# Reading a nanobody interface with a DUF5615 protein

The target is a bacterial DUF5615 domain-containing protein: MKPRFLLDENVSLNVQTQLKRLGNEIVVLAVGDPDAPSKGTQDPEILLWLEANDFILVTENRRTMPDHLTRHYEEGHFVPGILWIRPRTSLGRIVETLFQLWLSSEHEQFLHRNEFIP

The starting binder is a nanobody: QVQLQESGGGLVQAGGSLRLSCTTSGRTSSILPVSWFRQAPGEEREFVGAIIVAGDRTYYADSVKGRFTISRDNAKNTFYLQMNSLKTEDTAVYYCAALAAVIVGGEKLIKDYWGQGTQVTVSS

Predicted structure:
Amino acid sequence: MKPRFLLDENVSLNVQTQLKRLGNEIVVLAVGDPDAPSKGTQDPEILLWLEANDFILVTENRRTMPDHLTRHYEEGHFVPGILWIRPRTSLGRIVETLFQLWLSSEHEQFLHRNEFIP
Amino acid sequence: QVQLQESGGGLVQAGGSLRLSCTTSGRTSSILPVSWFRQAPGEEREFVGAIIVAGDRTYYADSVKGRFTISRDNAKNTFYLQMNSLKTEDTAVYYCAALAAVIVGGEKLIKDYWGQGTQVTVSS
């Protein structure tokens, strides 16, 4: 099974569009999509959604997510994986990195990964 | 700062068993999950399994389910990977990793800590 990505609400929707152009079969949702959390959904609810739906989060949120992630694990929950976008990473670099990860990996190889991208 | 120390790697025949240990030291009160990964030559690092310290909930990659078991010893700050029914494709360097909350420059961050790895070689 290939990895499934959820783009946090501050990640450009052009990432989703370009990724789907590279592979129409790539599962990539953005916060606000019909089958994804609504815009404005709080971090704890996002983390529960990731666990329940088995999605890997792509995010720039280093301010509040660490506290929420800590609490999430302390309550006995888990997260399939988180990819943290480094500051000043171009859109093209984000897309290239996600596509290469999707090509080279199965979903199970992503489990419990907490990595900076590119 | 969290430090991880792996042990128990070695050479074993197919069908055999081996137990790896991961001993944690330093500020361990902030450790969230402990995970095992492996990497064979020329391949990407892959997830093997994890234990969530709260409640001892475990997760396994499909390739190792039913053969590998993760456990911990609360008193010794040690996590175990019990590997049974070993196959040649299990040959790899095995790493333990801990996810921990740390404060850097007044900001709370989530940081991965990794052991140095231990070689497991399964011969046919």

The site includes a helical stretch of the target from P66 to E74, a loop carrying G76 and F78, and a segment from E108 to N114. The nanobody meets it with its binding loops, CDR1, CDR2 and CDR3, and part of its framework. Numbering is sequential along each chain, with no antibody scheme.

All structures here are computed, so read every effect on binding as a prediction, not a measurement. Each candidate makes replacements in the parent, the best binder so far.

## CDR3 and CDR1 along the helical stretch

Q: Binder A101 grazes target T70, and binder K111 has no lasting contact. What follows from A to P at position 101 with K to P at position 111?

A: The candidate greatly underperforms the parent in silico and yields no reliable bound pose. Proline restricts the backbone, so either replacement may distort CDR3.

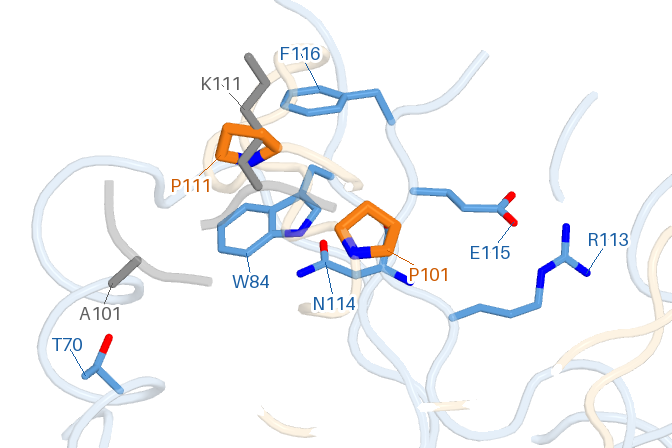
A to P at position 101 and K to P at position 111 are laid onto the parent's pose, with old side chains gray, new ones orange, and target residues including T70 and N114 blue. Each close-up shows one of several predicted models, with close polar atoms joined by dashes; the text follows the consensus of the predictions, so the two can differ.

Q: Binder L99 rests against target Y73 and N114. Does L to I at position 99 matter?

A: The candidate matches the parent in silico, and leucine stays. Isoleucine keeps the Y73 contact without the N114 one, which suggests that nonpolar packing on the ring is the more important job.

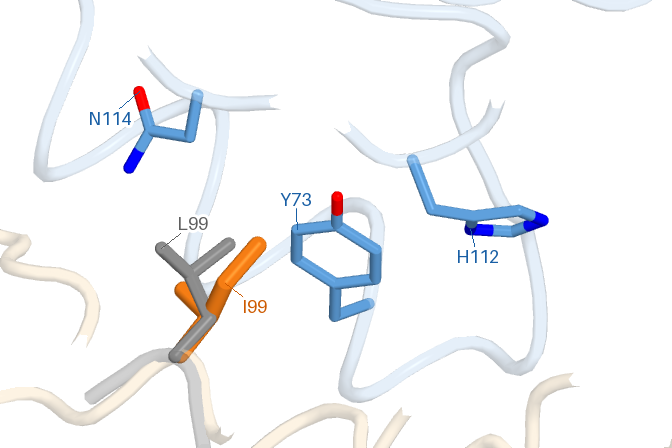
L to I at position 99 appears with target Y73, H112 and N114.

Q: Binder K111 has no regular partner on the target. What about K to I at position 111?

A: Little changes in silico, so the parent is kept. Isoleucine finds no partner either, which probably explains why losing the charge is tolerated.

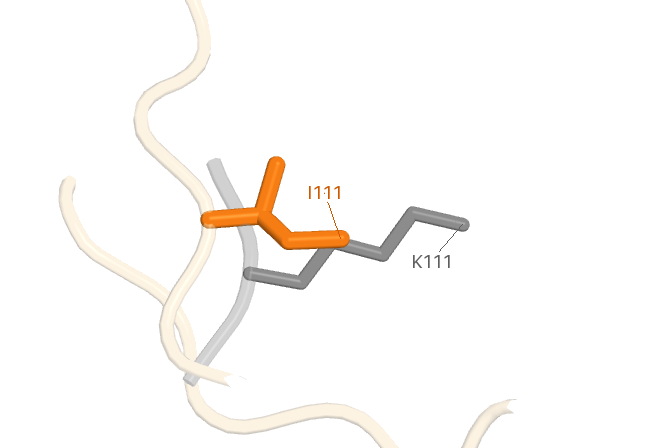
K to I at position 111 has no target residue near enough to draw.

Q: How does L to N at position 99 fare, where leucine touches target Y73 and N114?

A: It underperforms in silico by a wide margin, with no dependable pose. Asparagine is shorter and polar, and likely a poor substitute for leucine against an aromatic ring.

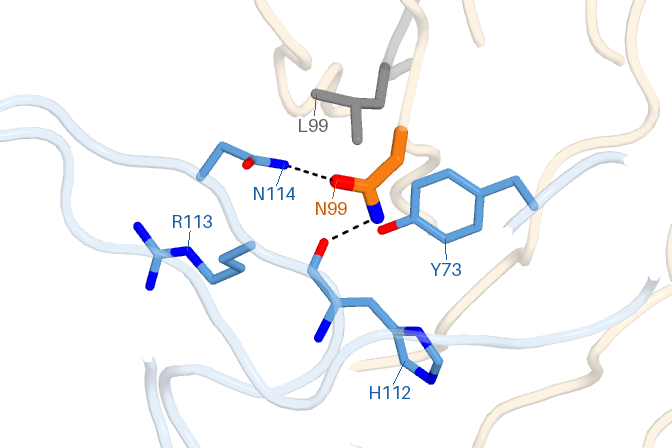
L to N at position 99 is shown with target Y73, H112, R113 and N114.

Q: Binder L32 lies against target T70 and Y73, and binder L99 against Y73 and N114. What if L to H at position 32 accompanies L to I at position 99?

A: The pair underperforms heavily in silico and cannot be placed with confidence. Since isoleucine alone is tolerated, suspicion falls on histidine, whose polar ring may fit poorly against the helix.

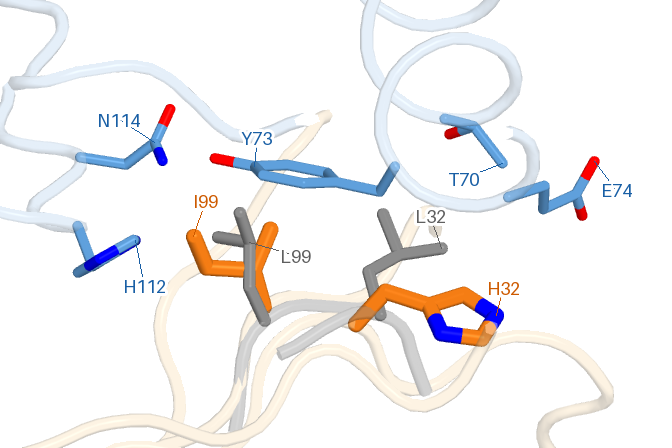
L to H at position 32 and L to I at position 99 appear with target T70, Y73 and N114.

Q: Binder I110 sits against target P66 and L69. What does I to L at position 110 do?

A: It runs level with the parent in silico and is not adopted. Leucine keeps only L69, while binder D112 gains a hydrogen bond to the target N114 backbone. A similar aliphatic shape appears to serve about as well.

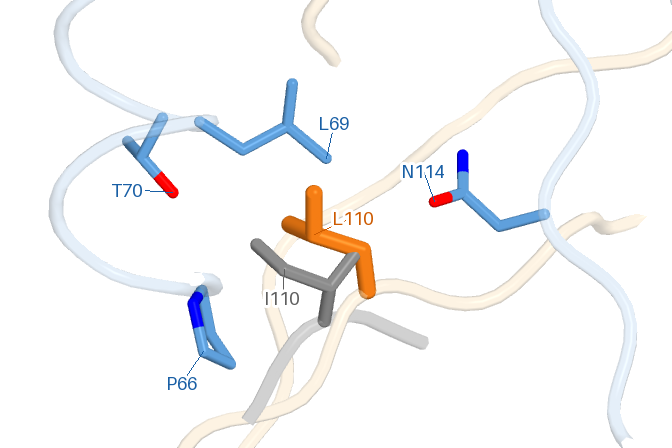
I to L at position 110 is drawn with target P66, L69, T70 and N114.

## CDR2 and its neighbors around target Y73 and G76

Q: Binder A54 nestles against target E74. How does A to N at position 54 compare?

A: This candidate underperforms in silico. Asparagine only brushes E74, so the small methyl group of alanine may fit this spot better than a larger amide.

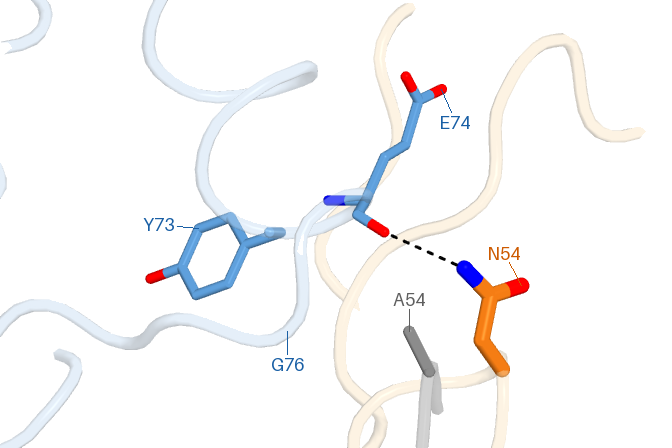
A to N at position 54 is shown with target Y73, E74 and G76.

Q: Next door, binder G55 makes no consistent contact. What comes of G to N at position 55?

A: The candidate outperforms the parent in silico and takes its place. N55 lies against target G76 and hydrogen-bonds to its backbone. Having no side chain, that glycine leaves its backbone accessible, which likely suits an amide partner.

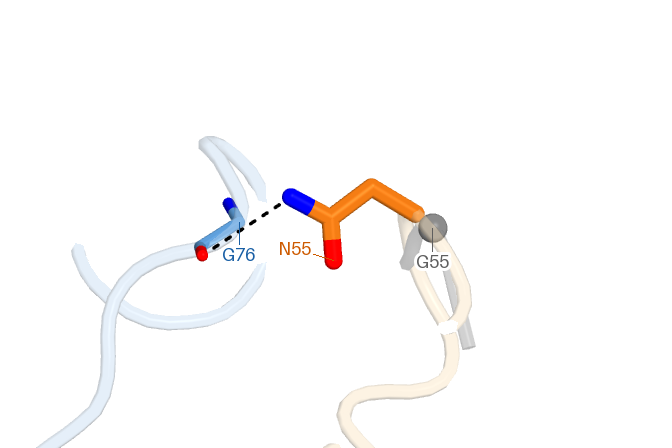
G to N at position 55 appears beside target G76.

Q: In this parent, binder R57 forms a salt bridge with target E51, and binder L99 still meets target Y73 and N114. What about R to Y at position 57 with L to Y at position 99?

A: In silico, the combination underperforms severely. Y57 has no stable contact. Y99 touches N114 and hydrogen-bonds to the target H112 backbone but leaves Y73, and binder I110 loses target P66. The missing salt bridge, the bulkier ring at 99, or both could be responsible.

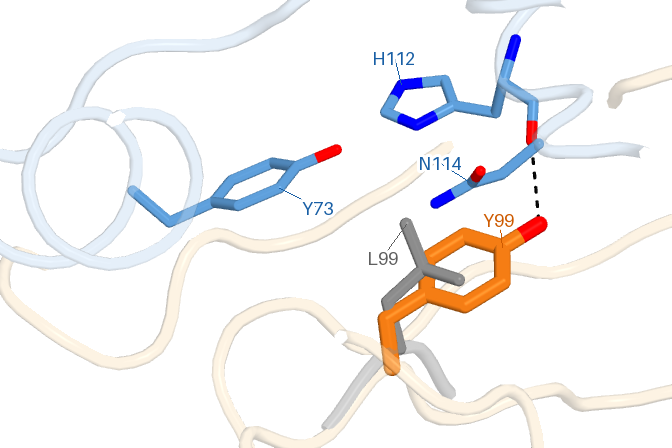
L to Y at position 99 is drawn with target Y73, H112 and N114.

Q: Binder P33 leans on target Y73, and binder Y59 on target F78. What happens with P to R at position 33 and Y to I at position 59?

A: Together they outperform the parent in silico, and both are carried forward. R33 contacts and hydrogen-bonds to target Y73 and H112, also bonding to the H112 backbone. I59 keeps F78, while binder R57 gains contact with F78 and a hydrogen bond to the target G76 backbone. The richer polar network plausibly helps, though neither replacement can be credited alone.

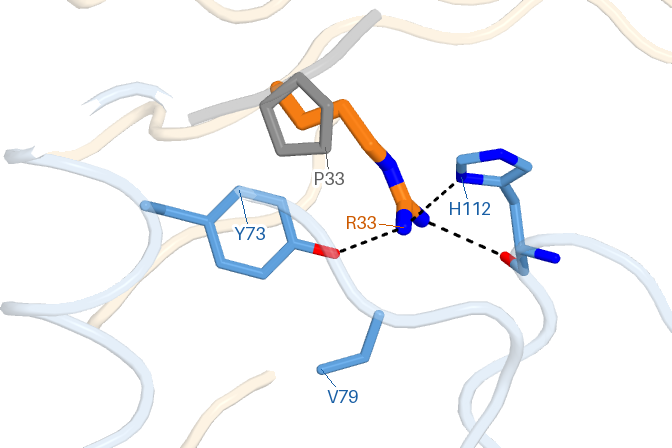
P to R at position 33 appears with target Y73, V79 and H112.

## The surface around target Y73, H112 and N114

Q: With binder L99 against target Y73 and N114, what is the effect of L to D at position 99?

A: The candidate underperforms sharply in silico. Aspartate hydrogen-bonds to both residues, and nearby binder side chains gain contacts with target F78 and H112. However, binder N55 loses its packing against target G76, and binder I110 loses a backbone hydrogen bond to N114 present in this parent. Burying a charge probably costs more than the new bonds repay.

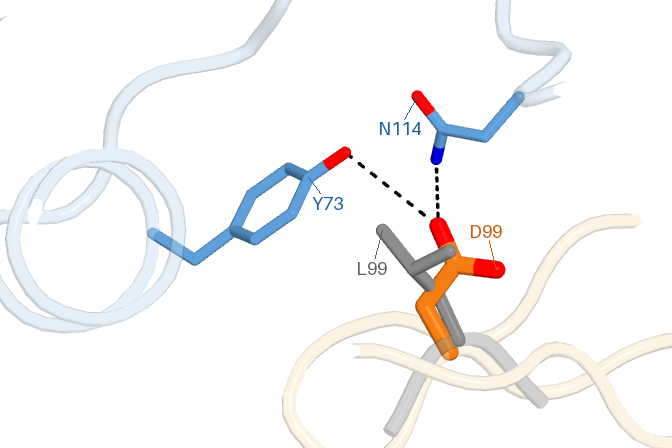
L to D at position 99 is shown with target Y73 and N114.

Q: Binder L32 covers target T70 and Y73, while binder E107 just reaches target R62. How do L to S at position 32 and E to W at position 107 fare?

A: They underperform in silico. Serine retains only Y73, and tryptophan merely skims target R63. Despite added CDR2 contacts with target H77 and F78, binder R33 loses its bonds to the target Y73 and H112 side chains, and binder N55 its packing on target G76. A smaller residue at 32 may loosen this region, but the tryptophan could contribute too.

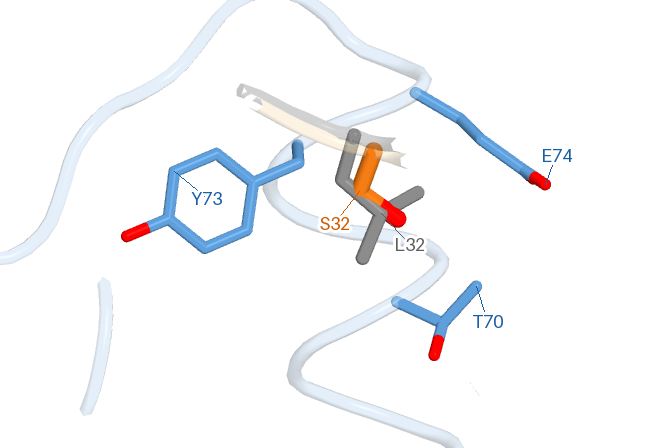
L to S at position 32 is drawn with target T70, Y73 and E74.

Q: Binder I110 touches target P66 and L69 and bonds through its backbone to target N114, which binder D112 grazes. What of I to Y at position 110 with D to Y at position 112?

A: This pair greatly underperforms in silico, and no trustworthy pose emerges. A tyrosine may be too large for the space that isoleucine or leucine fills, although the replacements are not tested separately.

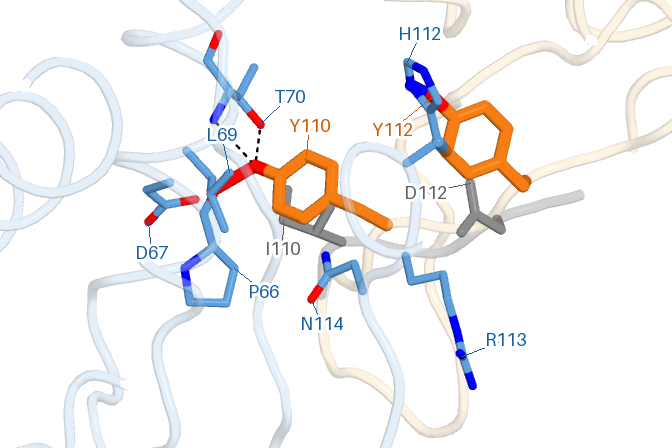
I to Y at position 110 and D to Y at position 112 appear with target P66, L69, H112 and N114.

Q: Binder R33 hydrogen-bonds to target Y73 and H112, and binder I59 meets target F78. Where do R to M at position 33 and I to Y at position 59 lead?

A: The result underperforms the parent in silico. Methionine touches Y73 without hydrogen bonding, and tyrosine keeps F78. Binder R57 loses its links to target E51, G76 and F78. Lost polar contacts at 33 may matter, as may displacement of R57 by the larger residue at 59.

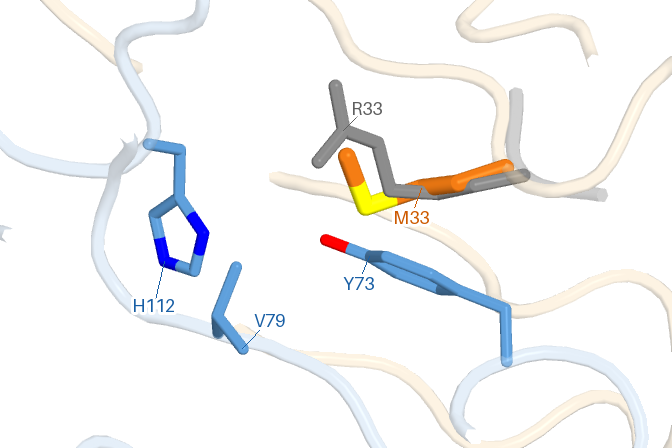
R to M at position 33 is shown with target Y73, V79 and H112.

Q: Starting again from binder R33 bonded to target Y73 and H112, and binder D112 lightly touching target N114, what do R to Q at position 33 and D to N at position 112 bring?

A: This candidate outperforms in silico and becomes the parent. Q33 rests on Y73 and hydrogen-bonds to target H112. Binder N112 only brushes target H112 and N114, and binder A61 gains contact with target E108. Neutral amides may be cheaper to bury than charges, but the contacts do not clearly explain the gain or assign it to either replacement.

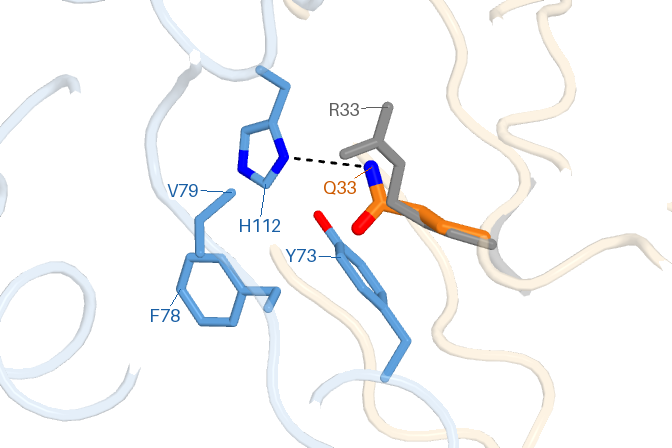
R to Q at position 33 is drawn with target Y73, F78, V79 and H112.

Q: Binder L99 contacts target Y73 and N114, and binder A101 skims target T70. What follows from L to Q at position 99 with A to S at position 101?

A: In silico, it underperforms by a large margin. Glutamine hydrogen-bonds to Y73 and N114, while serine still skims T70. Binder N112 gains a bond to the N114 backbone, but binder D62 approaches the like charge of target E108, and binder E107 loses the parent's salt bridge with target R62. Polarity at 99 is the likelier cause, given the asparagine and aspartate results.

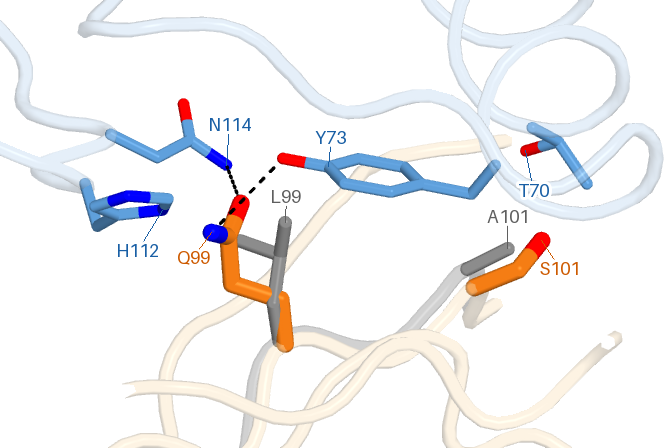
L to Q at position 99 and A to S at position 101 appear with target T70, Y73, H112 and N114.

Q: Binder I52 fits against target Y73 and G76, and binder E107 pairs with target R62. How about I to W at position 52 with E to W at position 107?

A: The candidate underperforms strongly in silico and has no credible pose. Tryptophan may crowd position 52 and cannot form the salt bridge at 107, but their separate costs are unknown.

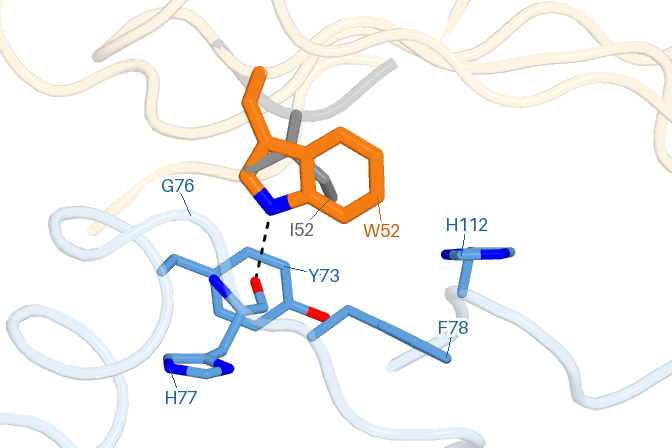
I to W at position 52 is shown with target Y73, G76, H77, F78 and H112.

## The whole interface

The best design, which far outperforms the start in silico, carries P to Q at position 33, G to N at position 55, Y to I at position 59 and D to N at position 112: QVQLQESGGGLVQAGGSLRLSCTTSGRTSSILQVSWFRQAPGEEREFVGAIIVANDRTIYADSVKGRFTISRDNAKNTFYLQMNSLKTEDTAVYYCAALAAVIVGGEKLIKNYWGQGTQVTVSS

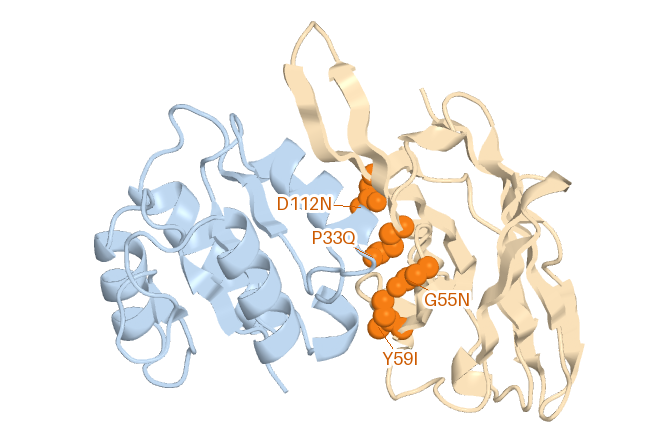
The final complex shows the target in pale blue and the binder in pale orange, with side chains that differ from the start as orange spheres.

The predictions favor aliphatic side chains around target Y73, supplied by binder L32, I52 and L99, and another at binder 110 against target P66 and L69. Leucine and isoleucine do about equally well at 99 and 110.

Around that core, they favor well-placed polar groups: binder Q33 reaching target H112, binder N55 meeting the target G76 backbone, and salt bridges from binder R57, E107 and K108 to target E51, R62 and D67, respectively. A small alanine suits binder 54, and binder I59 covers target F78, while the framework meets target E108 through H112. The evidence at binder 33, 57, 59, 107 and 112 comes only from paired replacements, and K108 and the framework are untested.

Above all, the predictions argue against polar or charged residues at binder 99, even when they form hydrogen bonds. Less certainly, because the replacements come in pairs, they disfavor polar residues at 32, large aromatics at 52 and 110, and prolines at 101 and 111.